The binder covers a surface of the archaeal "Transcription regulator TrmB N-terminal domain-containing protein" where helices meet short strands and loops. Aliphatic and aromatic side chains lie exposed there, with several arginines around them. The binder is a helical miniprotein of 78 residues. All structures and outcomes here come from a model's predictions, and real binding may differ.

Target sequence: MVSMEQVENDMARELMVSMDVIKVYMLLIRKGMLNAREIADELKIDISKVNDALSNLLRDGACIEINGRYEALNPRFAVTNMYRMLCLRMNREVKRNERIDGIASILEKVYDDARR

Starting binder: PPLSEEEWRERAREILREYAPHYLSDDEIEQVVELVMRILPFFFSDGDEDFAEWFGEEDSDSFFKRLVLHILRIFLRQ

This is the structural model for those sequences.
Amino acid sequence: MVSMEQVENDMARELMVSMDVIKVYMLLIRKGMLNAREIADELKIDISKVNDALSNLLRDGACIEINGRYEALNPRFAVTNMYRMLCLRMNREVKRNERIDGIASILEKVYDDARR
Amino acid sequence: PPLSEEEWRERAREILREYAPHYLSDDEIEQVVELVMRILPFFFSDGDEDFAEWFGEEDSDSFFKRLVLHILRIFLRQ
Repeated sequence: MVSMEQVENDMARELMVSMDVIKVYMLLIRKGMLNAREIADELKIDISKVNDALSNLLRDGACIEINGRYEALNPRFAVTNMYRMLCLRMNREVKRNERIDGIASILEKVYDDARR
Repeated sequence: PPLSEEEWRERAREILREYAPHYLSDDEIEQVVELVMRILPFFFSDGDEDFAEWFGEEDSDSFFKRLVLHILRIFLRQ
């Protein structure tokens, strides 16, 4: 059985993003539609780090902002987008990656359960 | 992309007119369209050949409908 800690570490590694980015994204998956202060309070990290993480997620098409609140896109879209944006930044061929697809599939279940 | 920006906007309106709750105003429908258009470029990145397949859809229209409805659900939660 793969732990969520393992999935998060794999995600940070495969997407080449900080754990702050992963922590913010995972919180949005679980609770959704939060503002930056609420995220900072929940994760116990500086709001400046939250804002940096949110900027990265927005830039990669992993979340959207509506009236100062942030919501994660479904991991099927978000994880795929983050990977595709990484490929473009690294001048790599944009193609499917089985590890990324697997991460997206695991997180999609978490997202769906949280939104029931 | 096979459609222009305005063609994507009109397609999104068509989908929203069919599926959005009747209490959603025309202005709110346009807000959802703008959210869709904001995120749409991430799905048409340079070098994409079969983006619908990557997301598990049979064609571009099926994918787009899934995206529009996803954004609608997010919008309705606020």

At the outset, the binder's second helix lays Ile39 on target Leu73, Phe42 across target Arg59, Asp60, Gly61 and Met85, and Phe43 on target Phe77 and Asn81. Its third helix supplies Trp54 and Phe55 near target Thr80, and its fourth runs from target Phe77 toward Glu71 and Arg115. Each mutant changes several binder residues at once and is compared with the running best, initially this starting design.

The first mutant, Leu35Ile, Arg77Tyr and Gln78Tyr, is predicted to destabilize the complex. Binder Ile35 adds contact with target Ile64, and binder Tyr78 settles against target Met33. However, binder Arg77 lay along target Arg115, and the tyrosine finds no lasting partner. Arginines can stack despite their like charges, so that pairing may be useful.

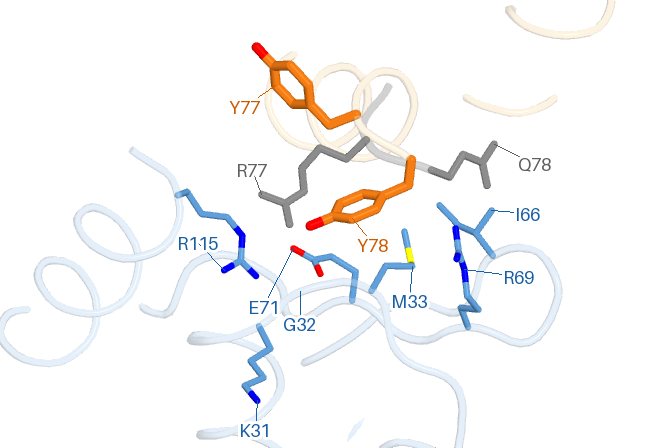
Gln78Tyr and Arg77Tyr near target Met33, Ile66, Glu71 and Arg115, with old side chains in gray, new ones in orange and target residues in blue. These views use one predicted model apiece and draw its polar contacts as dashes; the discussion ignores those that don't recur across predictions.

With Ile39Val, Arg66Gln and Leu67Met, the prediction is essentially unchanged. The shorter binder Val39 leaves target Leu73, while Met67, like the leucine, only grazes target Phe77. Binder Gln66 gives up a salt bridge to target Glu108 but also removes a positive charge beside target Arg76, which now pairs with binder Glu57. These effects may cancel.

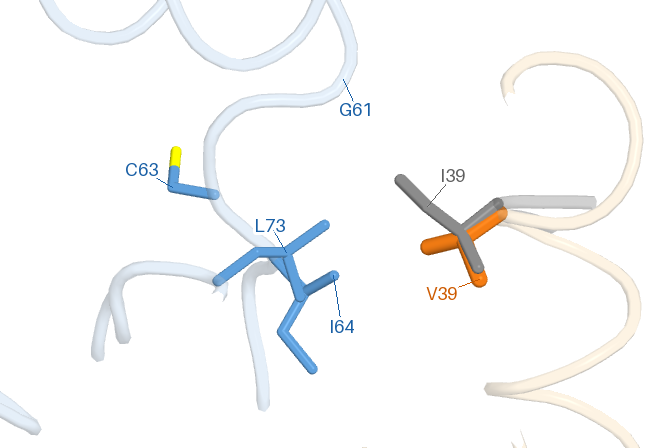
Ile39Val beside target Gly61, Ile64 and Leu73.

Phe42His, Asp48Tyr and Arg66Asn together come out level with the running best. Binder His42 trades contact with target Met85 for a hydrogen bond to the backbone of target Arg59, and Tyr48 merely brushes target Val94. Binder Asn66 has no regular partner, again suggesting that the arginine it replaces brings little net benefit.

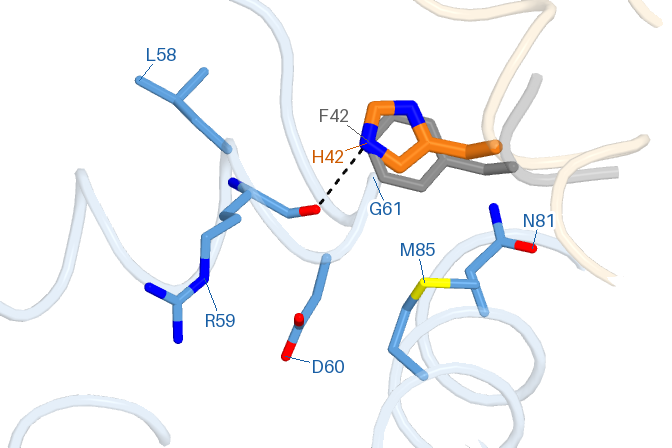
Phe42His among target Arg59, Asp60, Gly61 and Met85.

The mutant Asp50His, Trp54Leu and Phe55Tyr is predicted to stabilize the complex. Binder Tyr55 keeps its ring on target Phe77 and Thr80, and its added hydroxyl allows hydrogen bonds to target Asn81 and Arg84. Binder Leu54 covers less than the tryptophan but still fits against target Arg84, Val94, Lys95 and Arg96. Binder position 50 stays clear of the target. The new hydrogen bonds are a plausible source of the gain, though no change is tested alone. All three are carried forward in the new running best.

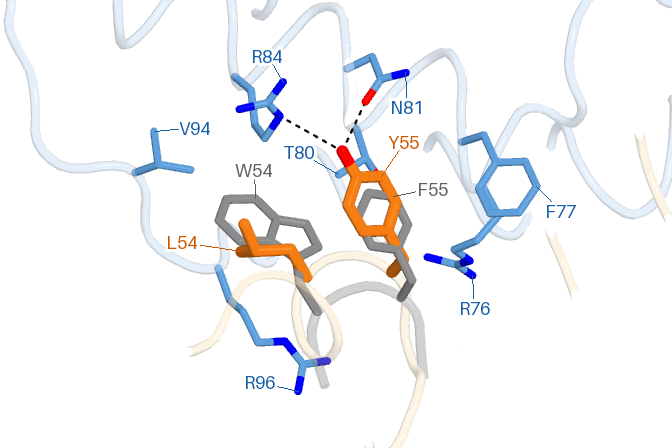
Trp54Leu and Phe55Tyr with target Phe77, Thr80, Asn81, Arg84, Val94 and Arg96.

Leu67Met, Ile74Val and Arg77Ala give what is expected to be a much weaker binder. Binder Met67 preserves contact with target Phe77, but Val74 no longer reaches target Ile64, and Ala77 lets go of target Arg115. Shortening two residues on the same helix face probably loosens this end of the interface.

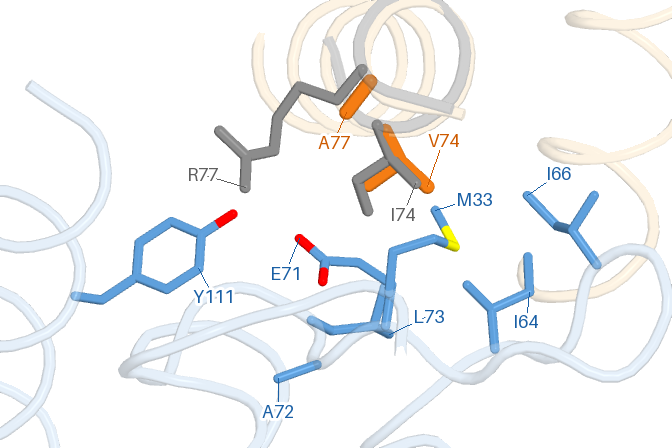
Ile74Val and Arg77Ala near target Met33, Ile64, Glu71 and Leu73.

The combination of Phe43His, Tyr55Arg and Arg77Tyr comes out far behind in the prediction. Binder His43 stays on target Phe77 and hydrogen-bonds to target Asn81. Binder Arg55, though, abandons the tyrosine's packing and hydrogen bonds to lie against target Arg76, and Tyr77 again lacks a partner. A flexible cation seems a poor substitute for the ring at binder position 55.

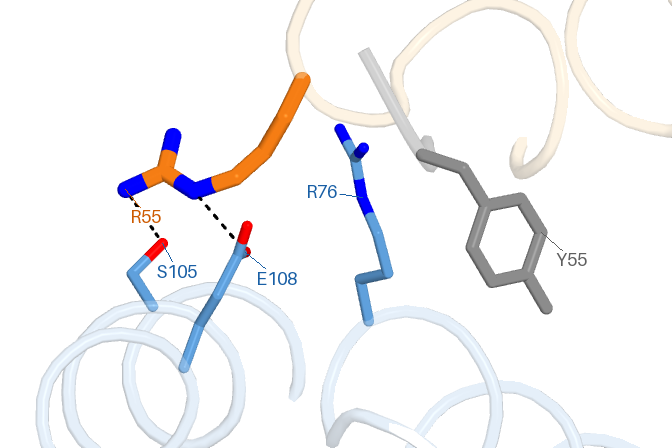
Tyr55Arg with target Arg76, Ser105 and Glu108, the old binder superimposed on the new pose.

A large destabilization is predicted for Arg38His, Phe43Tyr and Arg77Ser. Binder His38 loses the hydrogen bond to the backbone of target Glu65, and Ser77 drops the contact with target Arg115. Binder Tyr43 actually adds contact with target Leu73 and a hydrogen bond to the backbone of target Gly61, a reminder that extra contacts at one position need not improve the whole design.

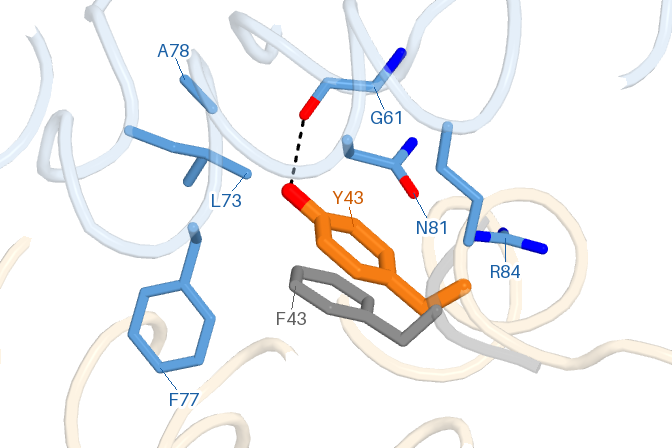
Phe43Tyr among target Gly61, Leu73, Phe77 and Asn81.

Phe43His, Glu53Arg and Leu54Phe make for a weaker expected binder. Binder Phe54 keeps the leucine's partners and adds target Thr80, while binder Arg53 hydrogen-bonds through its backbone to target Arg96. Binder His43 bonds to target Asn81 but this time slips off target Phe77. That lost aromatic contact may be costly, as may the charge reversal beside an arginine.

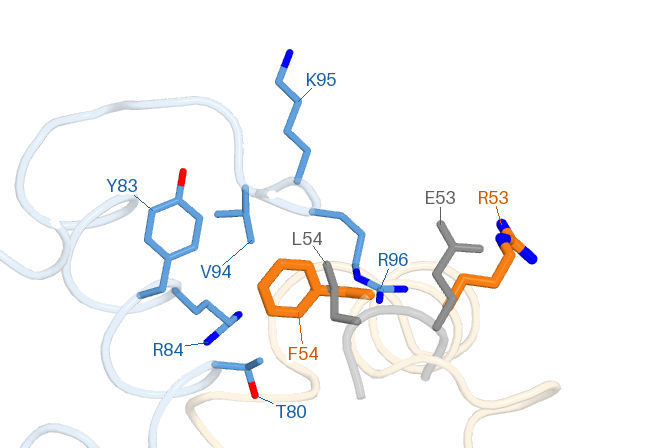
Leu54Phe and Glu53Arg against target Thr80, Arg84, Val94, Lys95 and Arg96.

The mutant Arg38Asn, Arg66Asp and His70Asn comes out ahead in the prediction. Binder Asp66 forms a salt bridge with target Arg76, replacing the arginine's repulsion there, at the price of the bridge to target Glu108. Binder Asn70 leaves target Leu73 but retains the hydrogen bond to the backbone of target Asn74 and gains one to target Tyr111. Binder Asn38 loses the bond to the backbone of target Glu65, which thus appears dispensable.

Elsewhere, binder Glu57 also pairs with target Arg76, and binder Arg77 reaches the backbone of target Lys31. Neutral amides at binder position 66 came in mutants that merely held level, so complementary charge is a reasonable explanation, although the other changes may share the credit. This becomes the running best, keeping all three changes alongside His50, Leu54 and Tyr55.

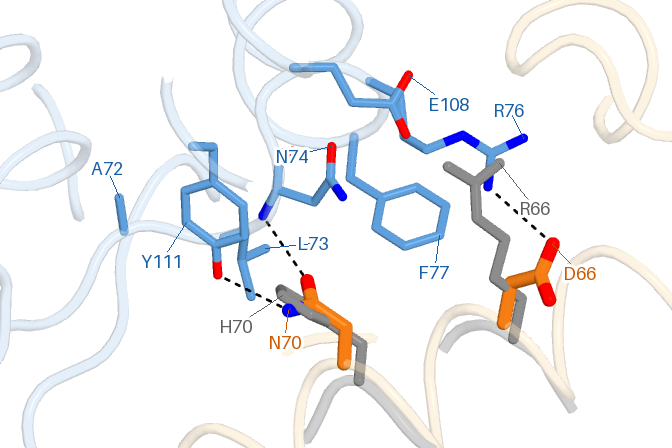
His70Asn and Arg66Asp with target Asn74, Arg76, Phe77, Glu108 and Tyr111.

Ile15Val, Ser45Gly and Phe75Tyr are predicted to destabilize the complex. Binder positions 15 and 75 have no persistent contact with the target, so any effect there is presumably indirect. Binder Gly45 lacks the serine's hydrogen bond to target Arg84, and the backbone of neighboring Phe44 loses its bond to that arginine too. Glycine may leave the loop too flexible.

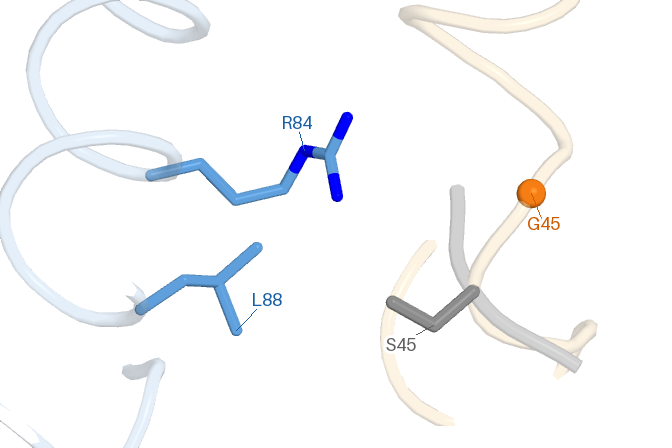
Ser45Gly near target Arg84 and Leu88.

Tyr23Gln, Phe43Val and Ser45Gly also come out behind in the prediction. Binder position 23 is away from the interface. Binder Val43 is too short to cover target Phe77 and Asn81 as the ring did, Gly45 again forfeits the serine's bond to target Arg84, and binder Tyr55 loses its bond to target Asn81. The center of the interface appears to need filling.

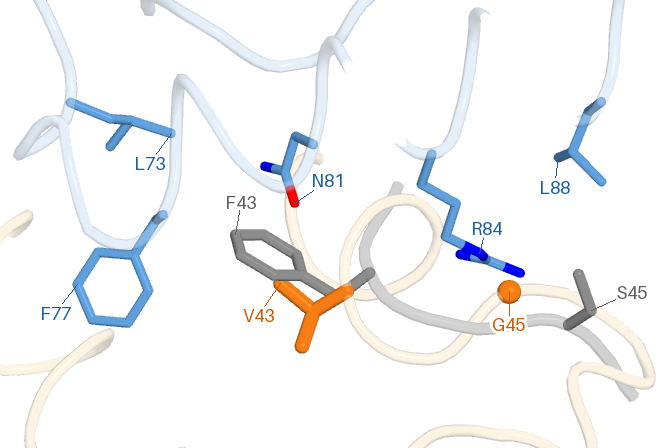
Phe43Val and Ser45Gly with target Phe77, Asn81 and Arg84.

A much weaker binder is expected from Ile39His, Phe44Glu and Leu54Glu. Binder His39 keeps the isoleucine's partners, but Glu44 loses the backbone bond to target Arg84. Binder Glu54 retains only target Arg96, leaving Thr80, Arg84, Val94 and Lys95. Although this patch is basic, the carbon stems of its arginines and lysine probably join the valine in making a surface better suited to a hydrophobic partner.

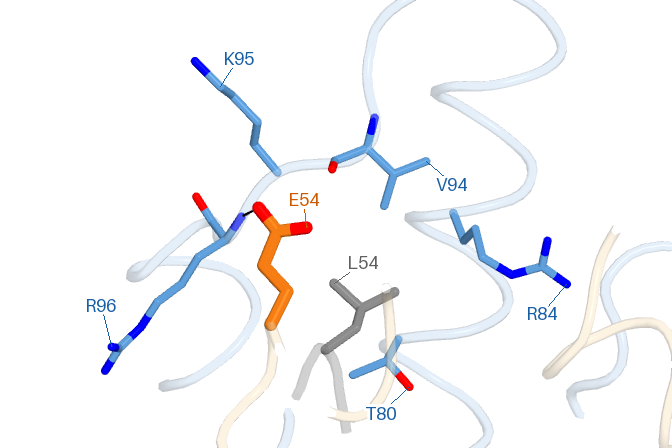
Leu54Glu beside target Thr80, Arg84, Val94, Lys95 and Arg96.

Phe42Tyr, Leu54Val and Gln78Glu fall far behind in the prediction. Binder Tyr42 adds hydrogen bonds to the backbone of target Leu58 and Arg59, and Glu78 moves from target Met33 to Ile66 and Asn67. Binder Val54 touches only target Val94. Being hydrophobic may not be enough here, since valine lacks leucine's reach.

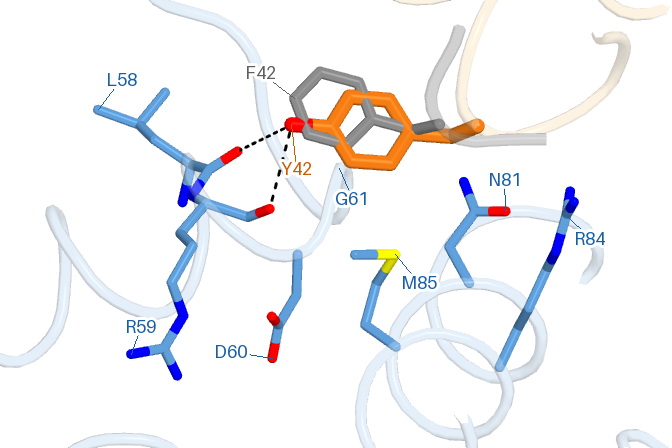
Phe42Tyr with target Leu58, Arg59, Asp60, Gly61 and Met85.

The prediction for Phe43Trp, Asp66Met and Leu67Phe is a strongly destabilized complex. Binder Trp43 and Phe67 keep their predecessors' partners, including target Phe77, so their bulk wins nothing evident and may crowd the site. Binder Met66 cannot form the salt bridge to target Arg76, the clearest chemical loss.

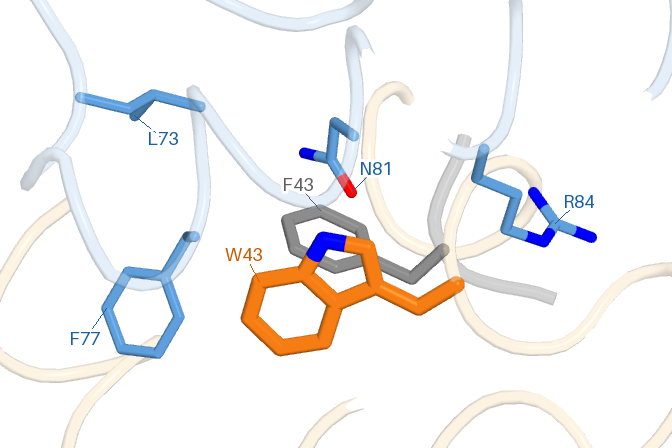
Phe43Trp among target Leu73, Phe77, Asn81 and Arg84.

Phe42Trp, Leu54Arg and Tyr55Asn are expected to weaken the binder greatly. Binder Trp42 keeps the old contacts and hydrogen-bonds to the backbone of target Arg59. Meanwhile, binder Arg54 brings positive charge to a basic patch and hardly makes contact, and Asn55 loses the tyrosine's hold on target Phe77 and Asn81. The near detachment of these two residues is the likely cause.

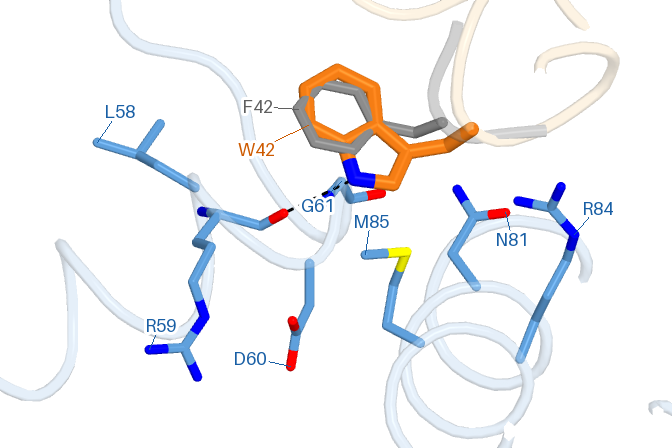
Phe42Trp against target Arg59, Asp60, Gly61 and Met85.

The mutant Phe44Met, Ser60Pro and Gln78Arg comes out behind in the prediction. Binder Met44 loses the backbone bond to target Arg84, and Arg78 shifts from target Met33 to Ile66. Binder Pro60 sits in a helix, away from the target. These modest contact differences do not clearly explain the result.

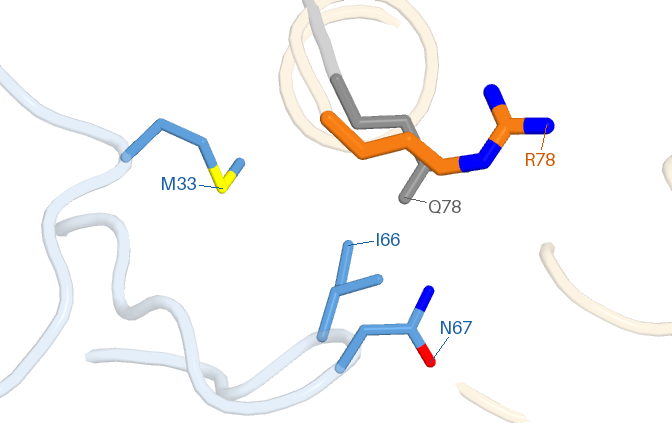
Gln78Arg near target Met33, Ile66 and Asn67.

Destabilization is predicted for Phe44Met, Gly56Pro and Phe63Ala. Here binder Met44 keeps its backbone bond to target Arg84, though binder Ser45 loses its own, and Pro56 rests on target Arg96. Binder Ala63 largely withdraws from target Phe77. New salt bridges from binder Glu57 to target Arg96 and from binder Glu58 to target Arg76 apparently cannot make up for the losses.

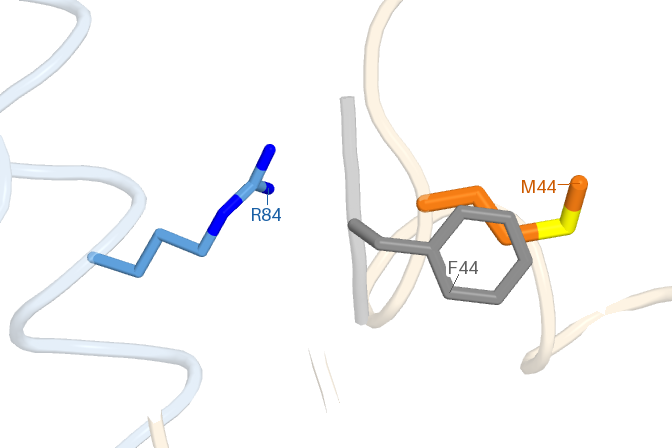
Phe44Met beside target Arg84.

With Ile39Trp, Phe43Tyr and Leu54Ala, the design is expected to be a far weaker binder. Binder Trp39 loses target Ile64, and Tyr43 leaves target Phe77 and Asn81, unlike the earlier tyrosine at this position, perhaps displaced by the bulky tryptophan. Binder Ala54 all but vacates the leucine's patch, and binder Tyr55 comes away from target Asn81.

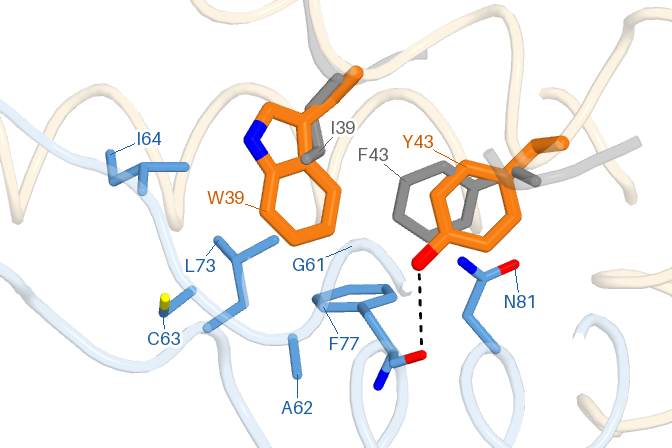
Ile39Trp and Phe43Tyr near target Gly61, Ile64, Leu73, Phe77 and Asn81.

The best design overall carries Arg38Asn, Asp50His, Trp54Leu, Phe55Tyr, Arg66Asp and His70Asn. It comes out ahead of the starting binder in the prediction, and its interface is modelled with confidence.

Final binder: PPLSEEEWRERAREILREYAPHYLSDDEIEQVVELVMNILPFFFSDGDEHFAELYGEEDSDSFFKDLVLNILRIFLRQ

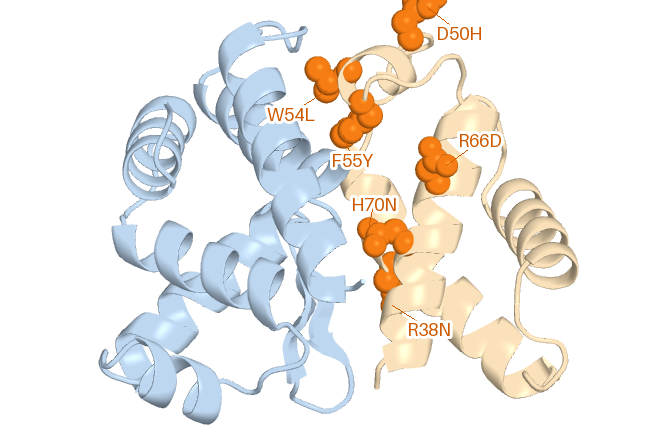
The whole final complex, with the target in pale blue, the binder in pale orange and side chains that differ from the start as orange spheres.

The predictions favor a binder that surrounds target Phe77 with hydrophobic side chains, here Phe43, Tyr55, Phe63 and Leu67, with the tyrosine also hydrogen-bonding to target Asn81. Binder position 54 does best with leucine against target Val94 and the surrounding basic residues. Binder Ile39 and Ile74 cover target Ile64, while position 42 lies across target Arg59 to Gly61, where phenylalanine serves and histidine appears tolerated.

Around this core, the predictions favor acidic binder residues at 57 and 66 facing target Arg76, an asparagine at 70 bonding to target Asn74 and Tyr111, and a Phe44–Ser45 loop that holds target Arg84. They also favor keeping binder Arg77, which in the final model stacks on target Arg115 and bonds to target Glu71 and the backbone of Lys31.

They argue against short or charged side chains at binder position 54, losing the ring at 55, glycine at 45, and replacing Phe43 or Arg77. Because changes always come in groups, these preferences are inferences, best supported where different mutants agree.